Designing an antibody against a phage head-tail joining protein

The target is a phage head-tail joining protein from Oscillospiraceae: MSIMSNMQRVSLLRNVPIRSPTTGAVEQHLQSVGSIDMAIYQDDTLRISQTVQGDVTSHIGISAETAAKTDDVIVCADNRQYKVCTMPVGGRYKMVRLKELTGSDG

The starting antibody Fv, with its heavy chain (HC) and light chain (LC) each numbered sequentially, is: VH: EVQLVESGGGLVQPGGSLRLSCAASGFSISSSLIHWVRQAPGKGLEWVGWILPGIDLTDYADSVKGRFTISADTSKNTAYLQMNSLRAEDTAVYYCARGFGALAYWGQGTLVTVSS VL: DIQMTQSPSSLSASVGDRVTITCRASQDVGSYLAWYQQKPGKAPKLLIYSASSLQSGVPSRFSGSGSGTDFTLTISSLQPEDFATYYCQQSYSYRYTFGQGTKVEIK

In silico complex, binder last:
């Protein structure tokens, strides 16, 4: 296991409302809305917790870019995926709280 | 095992300077958020600031901003607290700690006494 | 910055008592709150993280609850080793702040 500080290019996916041409109903579809540079760090507390779900974030994302929003899905080049849990705050770099998405479609 | 060891505390006159070290082992500080937290004698805990050494990002409490500087040398796996323009109210045990959320890892602390 | 106010500042209790300590944040901090125990001459020890998650190695008599602005640490049956000072701390803003502490003393 390695905790590495790497700035990497990640994709942002966001649920957007799209009207179904077949049913006329508005459906949520996960679409790419861009890419940003982000460094992703594993939160040490996760390994100690093991059993807690819900509000516990698993990772911290650091980016100078402001495009990410709560509930976006971050997709890395190695196909790891993270849900954005909090709105970015702070100065030059935004510290974005992330939850790793495991074994599921994002 | 994760360890943090502070050093460099001592007696210093008001207006003086002192540099504290936080030597880390069992993990790389380049992938960690490293904090300084202080505690004046008989008082509560006060967050001083943090550094994210991989990108040299820092933040500070208002009480020390402009006087204290946090830095790191990743090749030595060590964080530093440079304290300038010291005042009597800066007298405290200084801890370094690690955590992105809760602070699960703490050093033993090093005492800084600012006195004439 | 987010101010953290603990209540009470101190309390006296007997072994076996149920002890409740409260912490109020000046603004919504979600669940990004931790509780620490500190004994004289020692570094703080993490008890609870994420408001209600028990840190590994911490006895189950400790529990945390709350979210947003109001949080509680409970010790269900006070033991002799629990006489200490307790601190809450928020990490929502990453400009970390601690409560002023609650000293739990023997009655």

Every structure and outcome here is computed, with no assay behind it.

Would LC S53->T/Y92->W make the starting design's predicted binding worse or better? LC S53, in CDR-L2, rests against target V52, while LC Y92, in CDR-L3, only grazes target R97. The prediction is far worse. The model cannot place the antibody with confidence, so there are no new contacts to read. Both mutations add bulk, but neither can be singled out. The starting design remains the parent, the best so far.

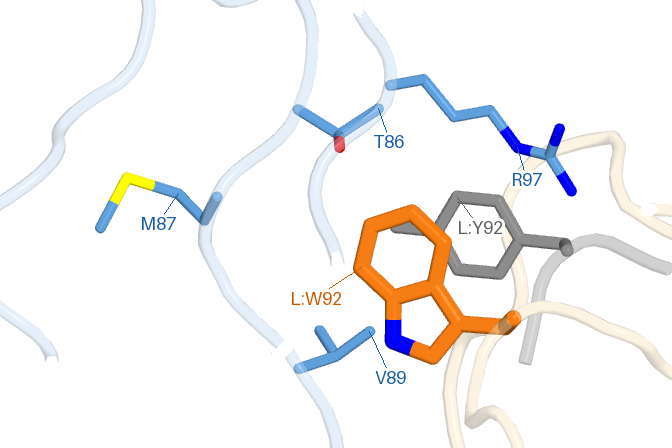
LC Y92->W near target T86, V89 and R97, with the old side chain gray, the new one orange and the target's residues blue. Each close-up shows one of several predicted models, with close polar atoms joined by dashes; the text follows the consensus of the predictions, so the two can differ.

Is HC S31->T expected to help the antibody stick? This CDR-H1 serine just brushes target Y41. No, predicted binding is much worse, again without a reliable pose. Threonine adds only a methyl group, and such a faint original contact does not explain the loss.

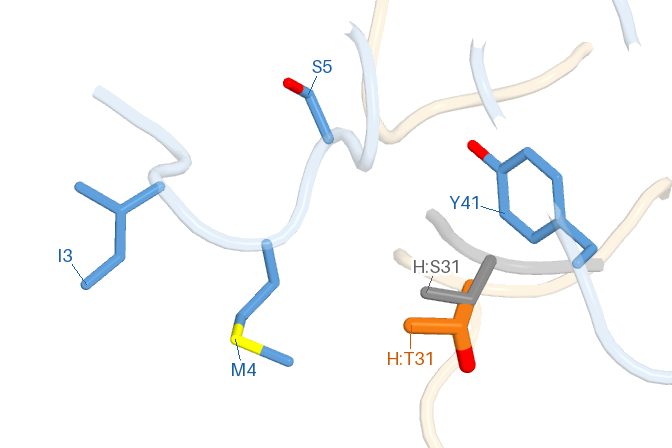
HC S31->T beside target I3, M4 and Y41.

If HC L57->Y were the only difference from the parent, would modelled binding stay the same? The leucine, in CDR-H2, lies against target Y93. No, it is predicted to increase. The tyrosine packs against target R92 and Y93 and hydrogen-bonds to the backbone of G91, R92 and Y93. It probably suits this loop because it offers both a broad ring and a polar group for exposed backbone, which leucine's side chain cannot bond with. This design becomes the parent.

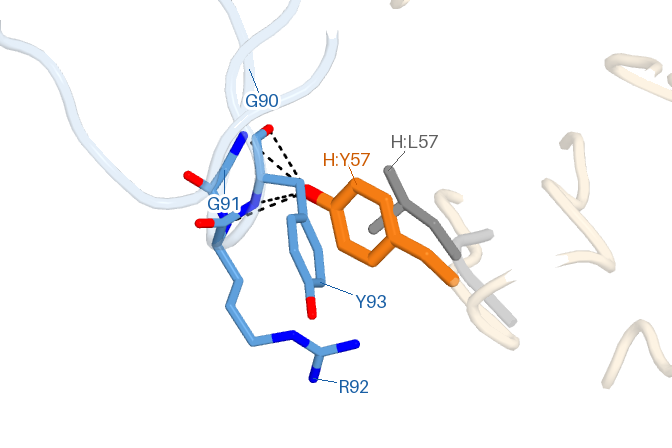
HC L57->Y at the target loop from G90 to Y93.

Would you expect HC I55->Y/LC Y32->S to stabilise or destabilise the complex? HC I55, in CDR-H2, touches target M4 and Y93, and LC Y32, in CDR-L1, sits against target T86 and R97. The complex is predicted to be greatly destabilised, and no trustworthy pose emerges. The new tyrosine may crowd its site, or the serine may give up useful packing. The parent stays.

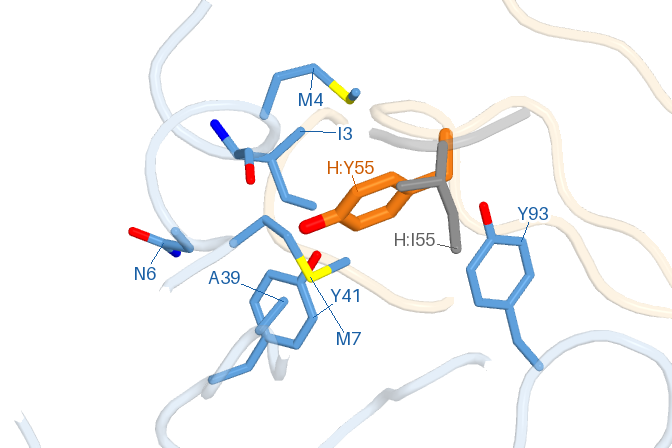
HC I55->Y, laid onto the parent's pose, near target I3, M4, M7, Y41 and Y93.

Is the LC Y94->F variant predicted to bind more tightly or more loosely? This CDR-L3 tyrosine contacts target V89, M95 and R97 and hydrogen-bonds to R97. Neither: it is predicted to bind about as well. Phenylalanine loses the bond but keeps the packing and reaches target I60, while the backbone of HC F100 picks up a bond to R97. The ring seems to matter more than its hydroxyl. The parent keeps tyrosine.

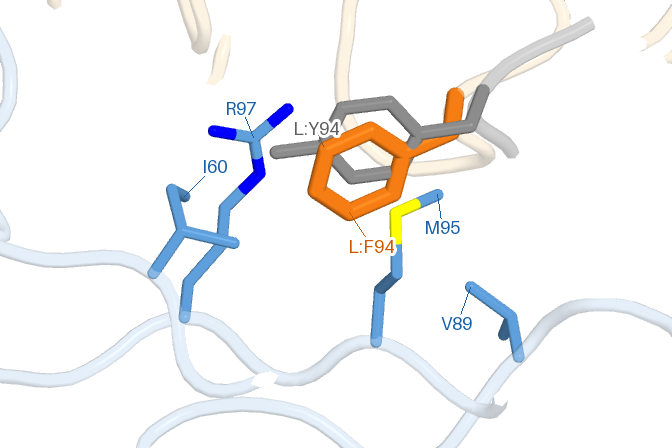
LC Y94->F among target I60, V89, M95 and R97.

Would LC Y49->F make computed binding worse or better? This framework tyrosine leans on target T45 and L46. Better, the model predicts. The phenylalanine lies along target L46, R47 and I48, and nearby LC S56 gains a backbone-to-backbone hydrogen bond with R47. Removing the hydroxyl may let the ring settle against this partly greasy stretch without having a polar group to satisfy. The mutation joins HC Y57 in the new parent.

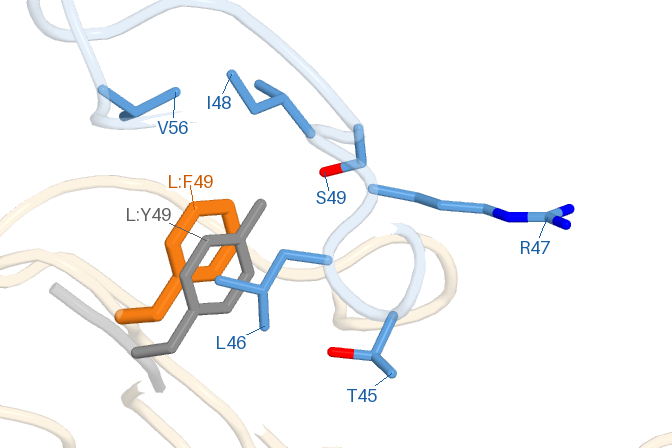
LC Y49->F beside target T45, L46, R47 and I48.

Does HC I55->S/F100->I/Y105->S improve the antibody's modelled grip? In the parent, HC I55 touches target I62 and Y93. In CDR-H3, F100 covers target Y41, D43 and I60, and Y105 meets target T45. No, predicted binding is worse. HC S55 touches only target I3, and HC S105 has no lasting contact. HC I100 gains a backbone bond to target D43 but loses Y41. All three side chains shrink, so lost packing is a plausible shared cause, and none is kept.

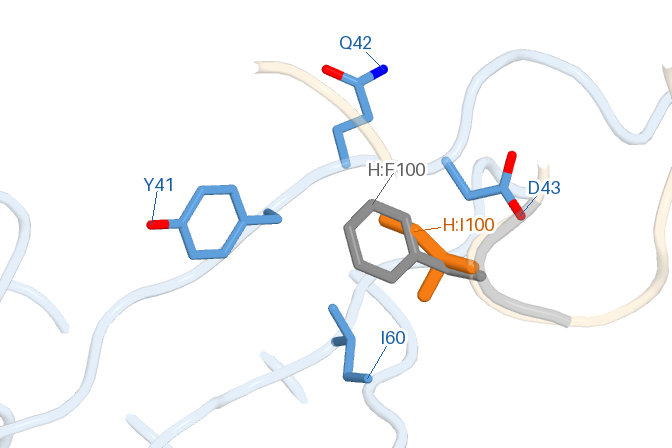
HC F100->I next to target Y41, D43 and I60.

With HC Y57->R/LC F49->Y, would predicted binding remain the same? HC Y57 holds the backbone of target G91 to Y93, and LC F49 lines target L46 to I48. No, it is expected to fall sharply, and the model finds no convincing pose. Restoring LC Y49 undoes an earlier gain, while the arginine removes a ring and may bring positive charge close to target R92. Their shares cannot be separated, and the parent stands.

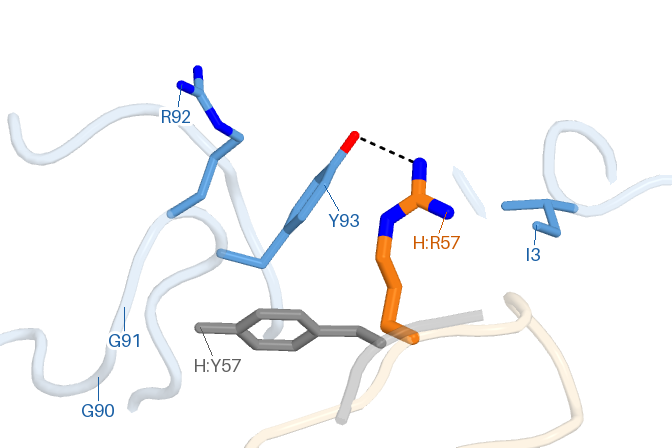
HC Y57->R near target G91, R92 and Y93.

What would you expect HC S32->T/HC Y57->A/LC F49->Y to do to the stability of the complex? HC S32, in CDR-H1, has no consistent target contact, while the two aromatics hold the stretches just described. The complex is predicted to be less stable. HC T32 hydrogen-bonds to target D44, but HC A57 keeps only its packing on target Y93, and LC Y49 only target L46. The new bond apparently cannot make up for those losses, so the design is dropped.

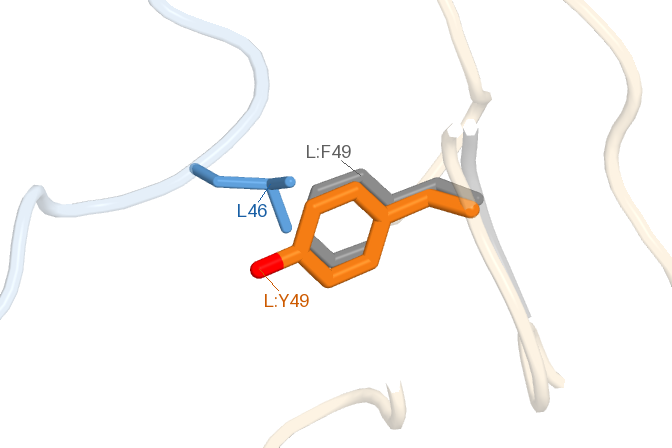
LC F49->Y near target L46, with the parent laid onto the new pose.

Is computed binding tighter or looser with LC Q55->Y? This CDR-L2 glutamine hydrogen-bonds to the backbone of target T45 and R47. Neither, as predicted binding is about level with the parent's. The tyrosine packs against target T45 and I48 instead, while HC R98, A104 and Y105 lose touch with T45. It looks like an even trade of contacts, and glutamine stays in the parent.

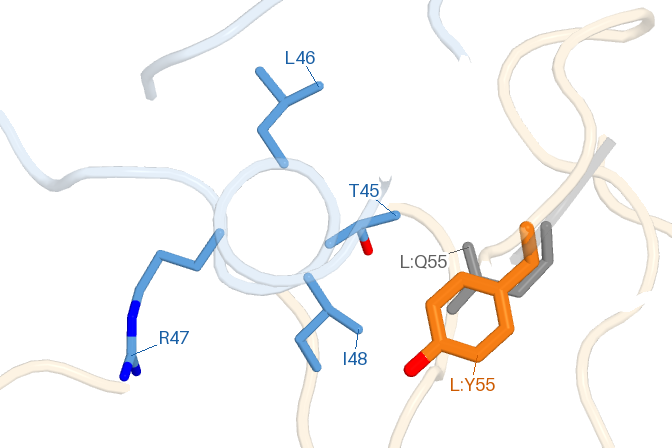
LC Q55->Y alongside target T45, R47 and I48.

Would LC Y94->P be expected to leave the antibody a worse binder or a better one? In this parent the tyrosine lies on target M95 and R97, with a hydrogen bond to the latter. Much worse, according to the prediction. Proline touches target V89, G90 and M95 but not R97, and HC W50 loses M95. Since phenylalanine is tolerated, the missing aromatic ring or proline's constraint on the loop is a likelier cause than the missing hydroxyl. The parent is unchanged.

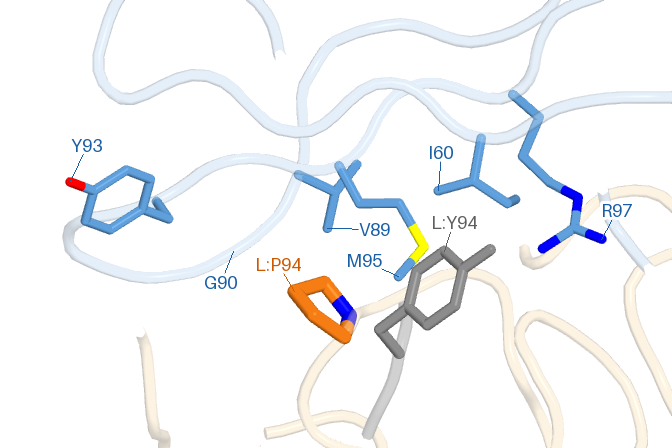
LC Y94->P near target V89, G90, M95 and R97.

Is HC L52->I/I55->V predicted to make the antibody stick better? These CDR-H2 residues both touch target I62, with L52 also on target Y41 and I55 on target Y93. No, modelled binding is far worse. HC I52 now meets target I3 and M95, and HC V55 meets target M4. HC F100 also loses target Y41, and HC Y57 its bond to target G91. Both replacements are hydrophobic, so the trouble is probably branching or reach. Neither is carried forward.

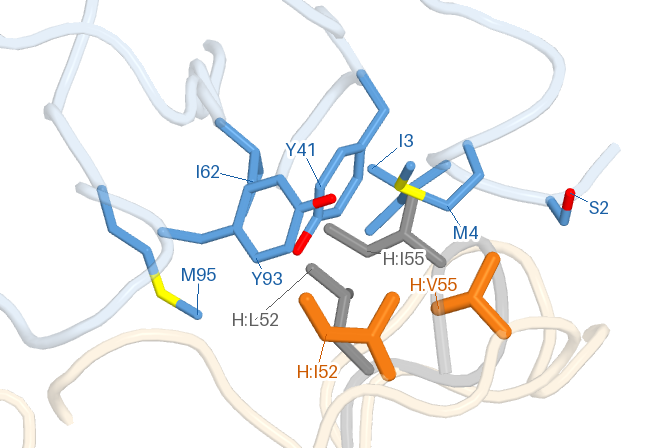
HC L52->I/I55->V near target I3, M4, Y41, I62, Y93 and M95.

If HC I55->L/G101->S were the only changes, would computed binding stay the same? HC I55 sits against target I62 and Y93, and HC G101, in CDR-H3, skims target D43 and R97. No, it is predicted to increase. Leucine keeps the old partners and adds target I3 and M7, while serine hydrogen-bonds to target D43. Leucine's shape may fit this hydrophobic patch better, and serine gives the carboxylate a donor at little cost in space. Either or both could be responsible, and both enter the new parent.

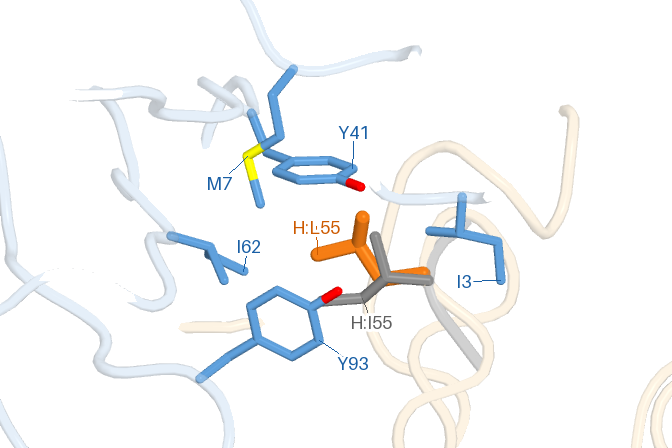
HC I55->L among target I3, M7, I62 and Y93.

Would you expect HC L55->K/LC S91->K to steady the complex or unsettle it? HC L55 nestles among target I3, M7, I62 and Y93. LC S91, in CDR-L3, hydrogen-bonds to target R97 through both backbone and side chain. The complex is predicted to be badly destabilised, with no dependable pose. One lysine would put a charge in a greasy patch and the other a positive charge beside arginine, so either could be at fault. The parent is retained.

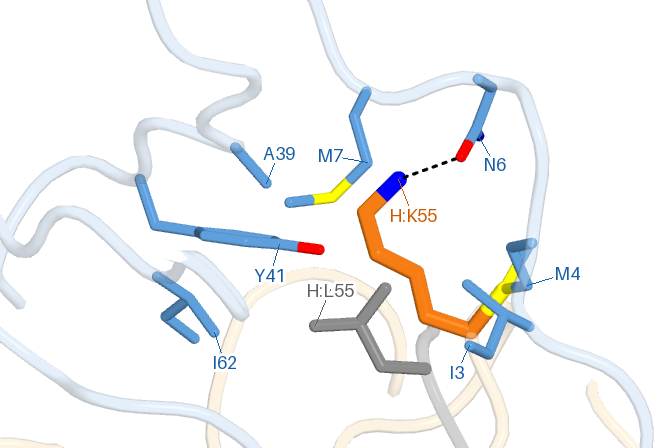
HC L55->K near target I3, M7, Y41 and I62.

Is the HC S32->T/HC A102->L/LC Q55->Y variant predicted to bind more tightly or more loosely than the parent? HC S32 grazes target Y41 and D44, while HC A102, in CDR-H3, and LC Q55 each just reach target T45. More tightly, the model predicts. HC L102 packs against target D44 and T45, LC Y55 packs against target I48, and HC T32 stays only in faint contact with target Y41. The leucine's added packing is a tempting explanation, since LC Q55->Y alone changes little in an earlier parent, but no design isolates it. All three are kept.

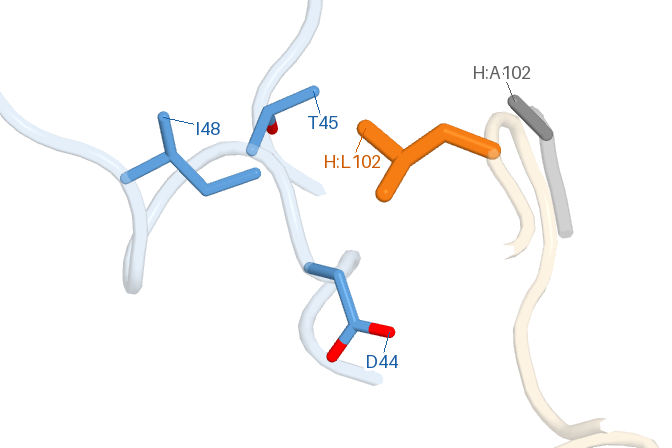
HC A102->L beside target D44, T45 and I48.

That design is the best overall, with a confidently modelled interface and predicted binding far better than the start's. It carries HC S32->T/I55->L/L57->Y/G101->S/A102->L and LC Y49->F/Q55->Y.

Its sequence is: VH: EVQLVESGGGLVQPGGSLRLSCAASGFSISSTLIHWVRQAPGKGLEWVGWILPGLDYTDYADSVKGRFTISADTSKNTAYLQMNSLRAEDTAVYYCARGFSLLAYWGQGTLVTVSS VL: DIQMTQSPSSLSASVGDRVTITCRASQDVGSYLAWYQQKPGKAPKLLIFSASSLYSGVPSRFSGSGSGTDFTLTISSLQPEDFATYYCQQSYSYRYTFGQGTKVEIK

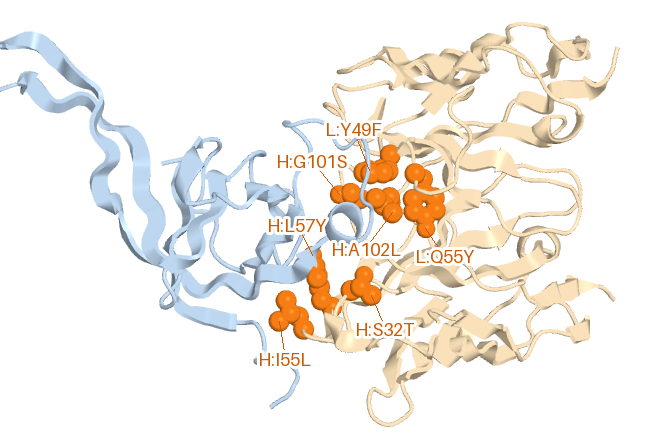
The final complex, with the target pale blue, the antibody pale orange and the side chains that differ from the start as orange spheres.

The predictions favor an antibody that combines well-shaped hydrophobic packing with selected hydrogen bonds. The clearest preferences, each seen in a single mutation, are tyrosine at HC 57 for the target's G91 to Y93 loop, phenylalanine at LC 49 for the stretch around target I48, and an aromatic ring at LC 94 over target M95 and R97.

With less certainty, because the mutations come in groups, they favor leucine at HC 55 against target I3, I62 and Y93, and HC L52 and F100 on target Y41. The acidic target pair D43 and D44 is served by a small hydrogen-bonding serine at HC 101, packing from HC L102 and a salt bridge from HC R98, which is never varied. LC Y32 and S91 complete the hold on target R97.

The predictions argue against proline at LC 94 and threonine at HC 31. They also disfavor designs that shrink the contacting aromatics, put beta-branched residues at HC 52 and 55 together, or place positive charge in the hydrophobic patch or beside the target's arginines.